# Shaping a minibinder for a Pasteurella DUF3168 protein

A tyrosine on a beta strand marks this site on the DUF3168 domain-containing protein from Pasteurella. Charged residues flank it, and a neighboring loop offers an isoleucine and exposed backbone. Our binder is an 82-residue helical miniprotein. All structures and outcomes here are computed, not measured.

Target sequence: MNLLNVFKSHVISSNLFSLFQVQLHQWKDNGDKKSEYIVFQNNGGTPIRDGLSSESYIIISIIGSAQSGYSVATKANELIEFVKKNAITEFGYIENMGGVPSPIFTSDNRMTMQLQFRIVHDN

Starting binder: QLKRLKRRALFALEFLEEKAEDFGPEVKEIIKQLKEALKKRDEASAKEAAKLFEQLKKAIKTDNEEIAEALKKMAEIIKKMQ

The binder's first helix lies across target Tyr93 and the loop around Ile88, while its fourth helix reaches target Lys85. Each design modifies the best binder so far, called the working design.

## 1. Positions 8, 12, 14 and 18

Four binder residues change: Arg8 to Thr, Ala12 to Glu, Glu14 to Gln and Glu18 to Asp. On the target, Arg8 touches Glu90, Ala12 touches Ile88 and Glu14 touches Tyr93, while Glu18 hydrogen-bonds to Tyr93 and pairs with Arg118.

With these changes in place, predicted binding falls sharply, and no reliable pose emerges. Glu12 may crowd a hydrophobic contact, and Asp18 may fall short of its partners, but neither is tested alone.

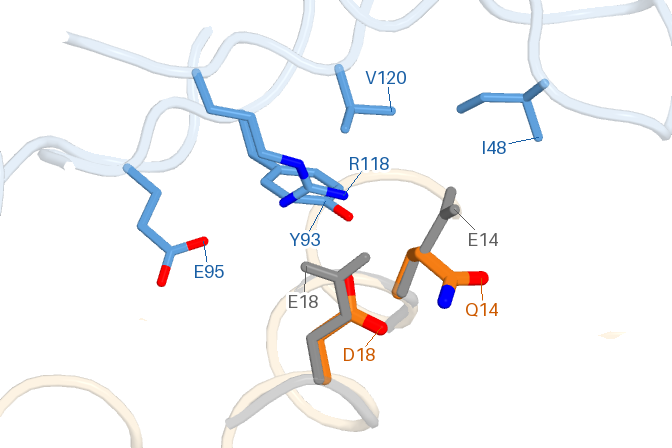
Glu18 to Asp and Glu14 to Gln, overlaid on the earlier pose near target Tyr93 and Arg118, with old side chains gray, new ones orange and target residues blue. These views use one predicted model apiece and draw its polar contacts as dashes; some don't hold up in repeat predictions, and the text doesn't count them.

## 2. Positions 8, 11, 15 and 18

The changes are Arg8 to Tyr, Phe11 to Tyr, Phe15 to Thr and Glu18 to Met. Alongside the Arg8 and Glu18 contacts, Phe11 rests on target Phe91, Gly92, His121 and Asp122, and Phe15 covers Ala87, Ile88 and Tyr93.

This set likely disfavors complex formation strongly, and its placement is uncertain. Losing both a ring at 15 and a charge at 18 could explain that. The starting binder stays.

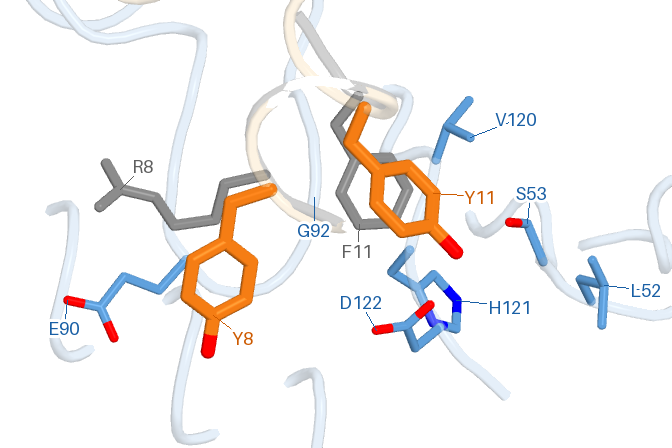
Phe11 to Tyr and Arg8 to Tyr, overlaid on the earlier pose near target Glu90, Gly92 and His121.

## 3. Positions 14 and 73

Glu14 to Arg alters a residue lying against target Tyr93, and Lys73 to Gln alters one against target Ile88.

Compared with the working design, the pair is predicted to bind more strongly, and both carry forward. Arg14 hydrogen-bonds to target Ser53 and forms a salt bridge with Asp122. Gln73 hydrogen-bonds to the target backbone at Lys84, Lys85 and Ile88, which suits an amide able to both donate and accept. Either change could be responsible.

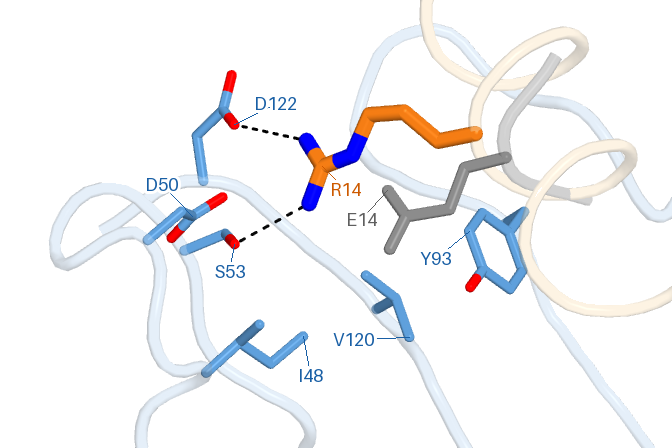
Glu14 to Arg, with target Ser53, Tyr93 and Asp122.

## 4. Position 77

Ile77 to Leu reshapes a fourth-helix residue that grazes target Ile88.

The variant's modelled grip loosens. Leu77 makes no lasting target contact, so isoleucine's branching may fit this edge better, although the lost contact is a faint one.

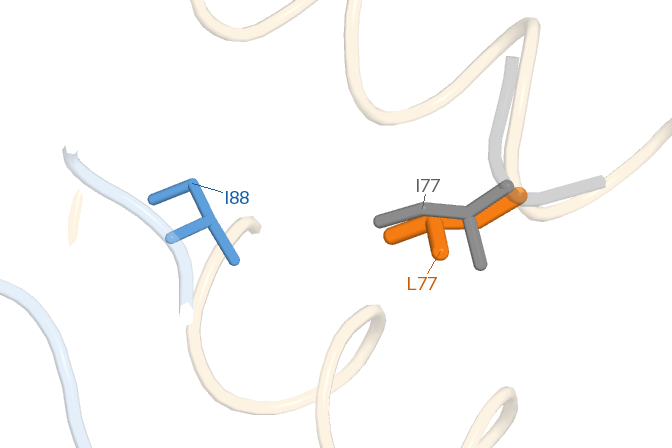
Ile77 to Leu, beside target Ile88.

## 5. Positions 11 and 15

Phe11 to Leu comes with Phe15 to Tyr. Phe11 currently lies along target Glu90 to Gly92 and His121, and Phe15 sits on Ile88 and Tyr93.

With this pair, predicted affinity falls. Tyr15 keeps its position's contacts, but Leu11 only brushes the surface, and binder Arg4 and Arg7 lose contacts with target Glu90. Poorer packing at 11 is a plausible cause.

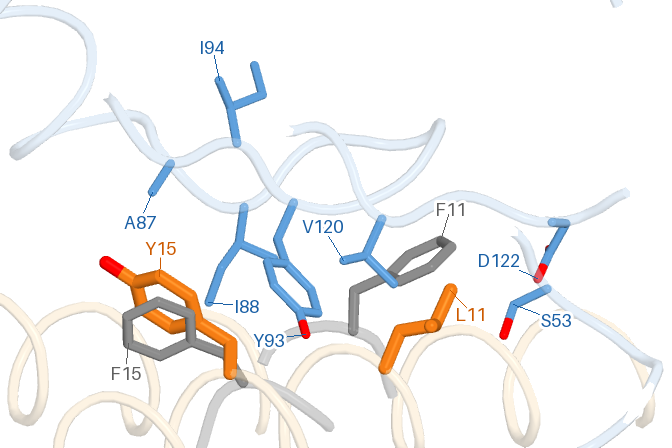
Phe11 to Leu and Phe15 to Tyr, near target Ile88, Tyr93 and Val120.

## 6. Positions 11 and 69

Phe11 to Asn replaces the ring over the target loop. Glu69 to Ser shortens a residue just skimming target Lys84 and Lys85.

With both in place, computed binding stays about level, and neither is adopted. Asn11 hydrogen-bonds to the backbone of target Thr89 and Glu90, while Ser69 still only skims. Those bonds may compensate for the missing ring.

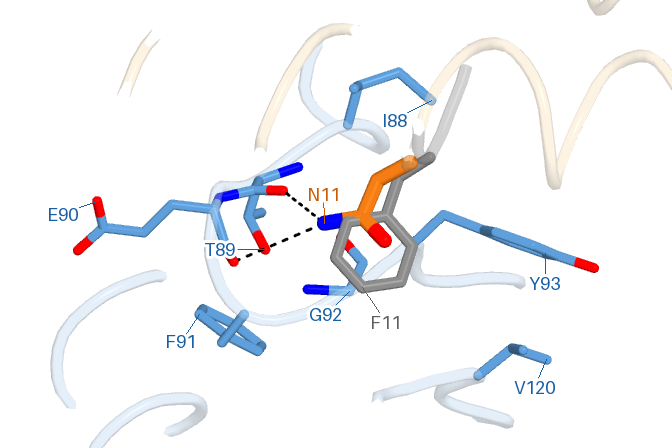
Phe11 to Asn, beside target Thr89, Glu90 and Gly92.

## 7. Positions 11 and 19

Phe11 to Val shrinks that same ring position. Lys19 to Tyr replaces the salt-bridge partner of target Glu95.

The pair likely disfavors complex formation. Val11 shifts onto target Ile88, Gly92 and Tyr93, and Tyr19 hydrogen-bonds to Glu95. Valine offers neither a broad ring nor side-chain hydrogen bonds, though the lost charge at 19 could matter as much.

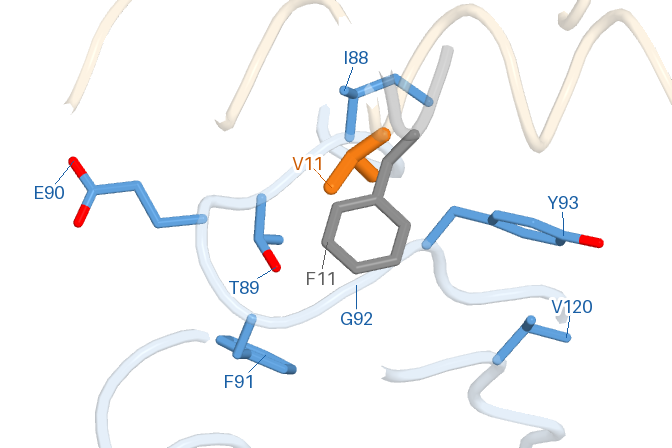
Phe11 to Val, near target Ile88, Gly92 and Tyr93.

## 8. Positions 14 and 69

Arg14 to Glu reverts the residue bonded to target Ser53 and Asp122. Glu69 to Asn alters the light contact with target Lys84 and Lys85.

Against the working design, predicted binding is roughly equivalent, so nothing carries forward. Glu14 only grazes target Tyr93, while Asn69 bonds to the Lys84 backbone. Either these effects cancel or Gln73 supplies most of design 3's gain.

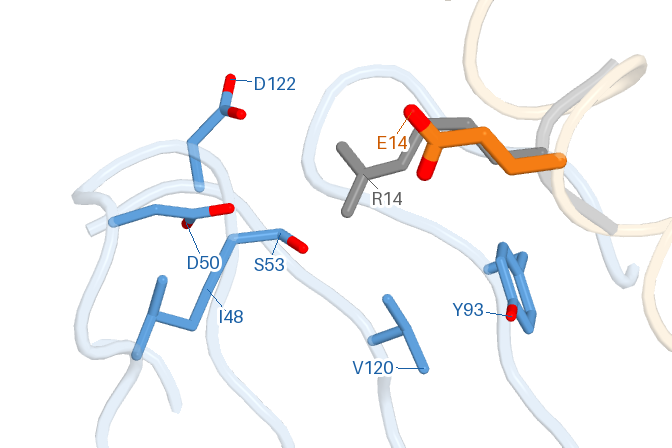
Arg14 to Glu, with target Ser53, Tyr93 and Asp122.

## 9. Positions 15, 18, 69 and 73

Phe15 to Leu and Glu18 to Phe alter residues on target Tyr93. Glu69 to Asp alters the one skimming target Lys84 and Lys85, and Gln73 to Trp alters the amide bonded to their backbone.

The modelled grip loosens greatly, leaving no dependable pose. Bulky rings probably cannot replace the polar bonds at 18 and 73, though blame can't be assigned individually.

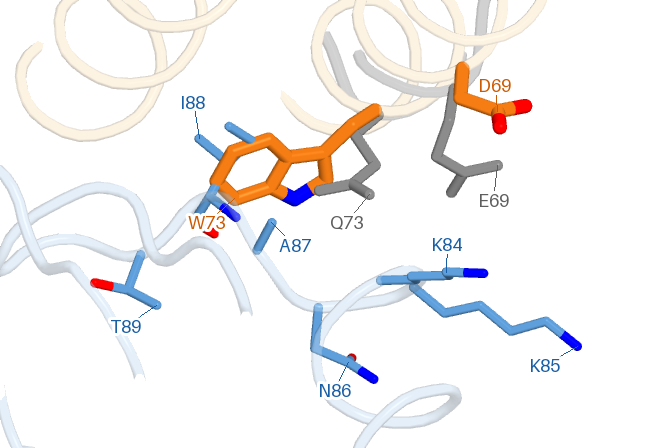
Gln73 to Trp and Glu69 to Asp, overlaid on the earlier pose near target Lys84, Lys85 and Ile88.

## 10. Position 8

Arg8 to Ala trims a long first-helix side chain that leans on target Thr89 and Glu90.

With alanine, predicted affinity rises substantially, and this becomes the working design. Ala8 scarcely meets the target, but Gln73 gains a backbone bond to target Ala87, and Ile77 settles onto target Ile88. Removing bulk may let the binder seat more closely against the loop.

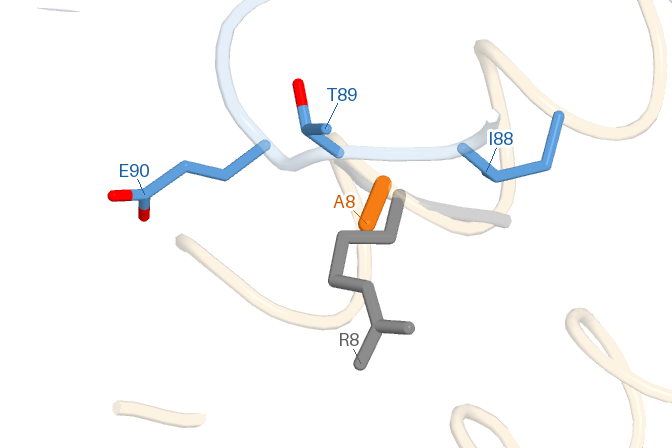
Arg8 to Ala, facing target Ile88, Thr89 and Glu90.

## 11. Positions 10 and 66

Leu10 to Lys alters a first-helix residue with no regular target contact. Glu66 to Phe replaces a fourth-helix acid close to the like-charged target Glu95.

With these in place, predicted binding falls. Phe66 rests on target Lys84 and Lys10 stays off the target, while Gln73 and Ile77 lose packing. Lys10 might unsettle the binder's fold, but the contacts don't establish that.

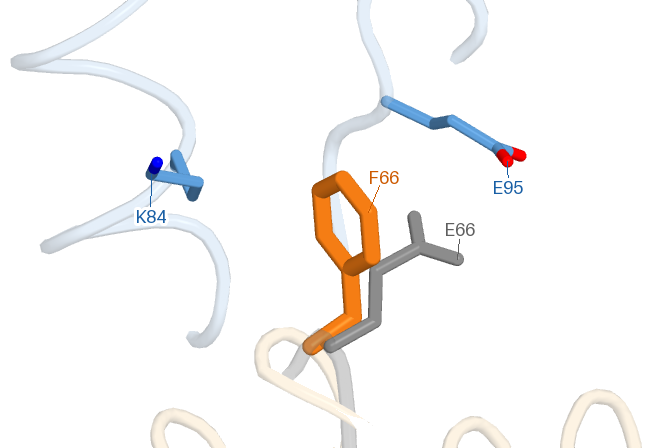
Glu66 to Phe, with target Lys84 and Glu95.

## 12. Positions 66 and 69

Glu66 to Phe again replaces the acid near target Glu95, now with Glu69 to Ser at a residue resting on target Lys85.

The pair likely leaves complex formation essentially unaffected and is set aside. Phe66 lies on target Lys84, and Ser69 bonds to that lysine's backbone. Design 11's loss may therefore come from Lys10, or Ser69 may offset a cost of Phe66.

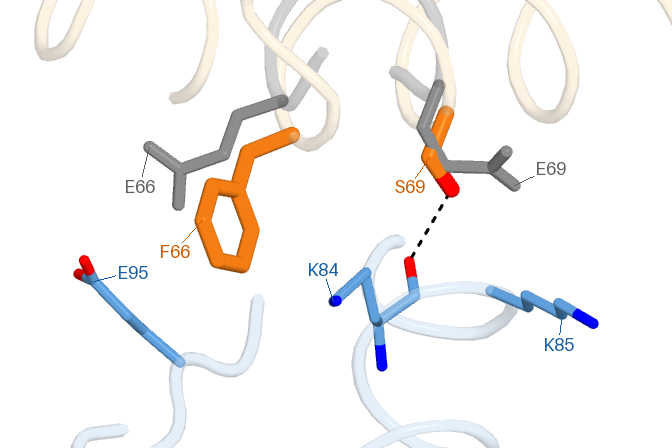
Glu69 to Ser and Glu66 to Phe, near target Lys84, Lys85 and Glu95.

## 13. Position 60

Ile60 to Val shortens a binder loop residue with no consistent target contact.

Next to the working design, the variant is predicted to bind about equally. Val60 also stays clear of the target, which probably explains the indifference. Ile60 remains.

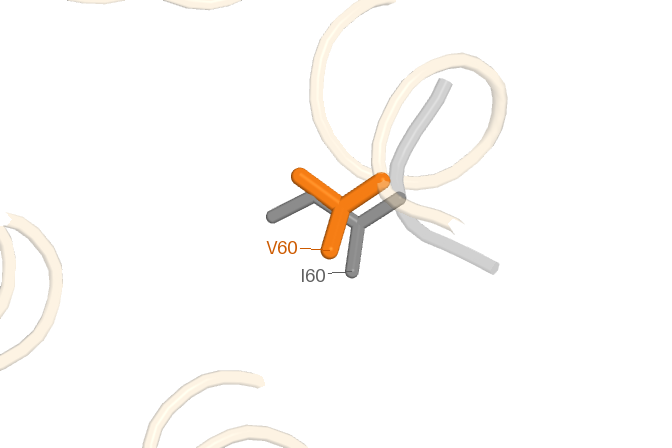
Ile60 to Val, with no target residue near enough to draw.

## 14. Positions 7 and 11

Arg7 to Asp flips a charge that brushes target Glu90 and Asp122. Phe11 to Tyr adds a hydroxyl to the ring spanning target Glu90 to Tyr93, His121 and Asp122.

The computed grip loosens. Tyr11 keeps most of that packing and bonds to the Asp122 backbone, while Asp7 grazes Glu90. An acid facing acids is the likelier culprit, though tyrosine is not cleared.

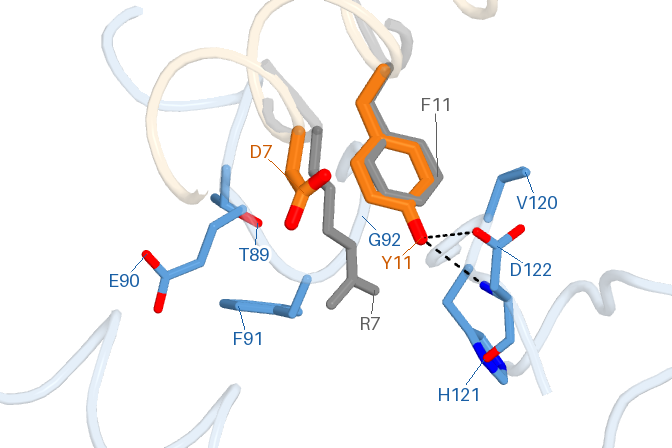
Phe11 to Tyr and Arg7 to Asp, near target Glu90, His121 and Asp122.

## 15. Position 54

Glu54 to Arg reverses a charge on the binder's third helix, off the interface.

With arginine, predicted affinity stays about where it was. Arg54 finds no target partner either, so its charge seems to matter little. Glu54 is retained.

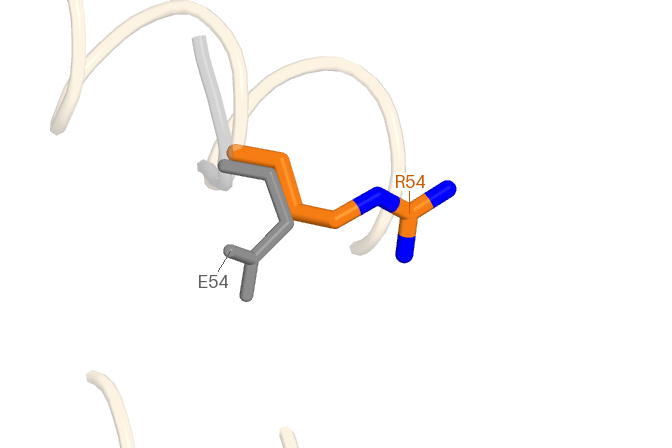
Glu54 to Arg, with no target residue close enough to show.

## 16. Positions 27, 37, 66 and 69

Val27 to Ile and Ala37 to Leu enlarge second-helix residues that don't engage the target. They join Glu66 to Phe, near target Glu95, and Glu69 to Ser, on target Lys85.

With all four in place, predicted binding rises, and all are kept. Phe66 and Ser69 meet target Lys84 as in design 12, and binder Glu65 now packs there too. Since design 12 is level, the added second-helix pair appears to make the difference. Neither residue contacts the target, so better packing within the binder is a possible reason.

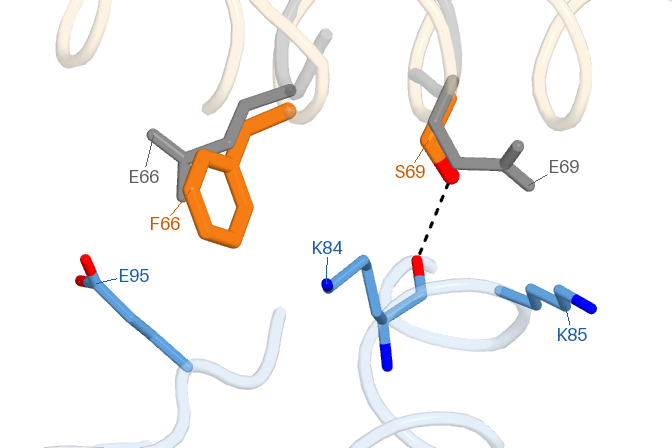
Glu69 to Ser and Glu66 to Phe, beside target Lys84, Lys85 and Glu95.

## What this target wants

Design 16 is the best overall, with a confidently modelled interface and far stronger predicted binding than the start. It carries Ala8, Arg14, Ile27, Leu37, Phe66, Ser69 and Gln73.

Final binder: QLKRLKRAALFALRFLEEKAEDFGPEIKEIIKQLKELLKKRDEASAKEAAKLFEQLKKAIKTDNEFIASALKQMAEIIKKMQ

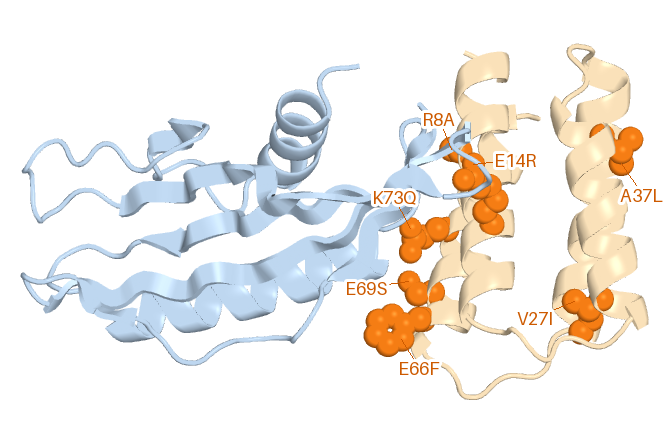
The final complex, with the target pale blue, the binder pale orange and side chains that differ from the start as orange spheres.

The predictions favor a first helix with Phe11 over the target loop, Phe15 on target Ile88 and Tyr93, and small residues at 8 and 12. Alanine at 8 is the clearest single gain, and asparagine may be tolerated at 11. Around this center, binder Glu18 pairs with target Arg118, Lys19 with Glu95, and Arg4 with Glu90. Arg14 reaches target Asp122 but may be dispensable.

On the fourth helix, the favored designs use Gln73 to bond to target backbone and keep isoleucine at 77. Phe66 and Ser69 fit against target Lys84, but show a gain only alongside the larger hydrophobic residues at 27 and 37.

The predictions argue against arginine at 8 and leucine at 77. More tentatively, because they come with other changes, they discourage leucine or valine at 11, an acid at 7, lysine at 10 and replacing Glu18, which is altered in every design that loses its pose.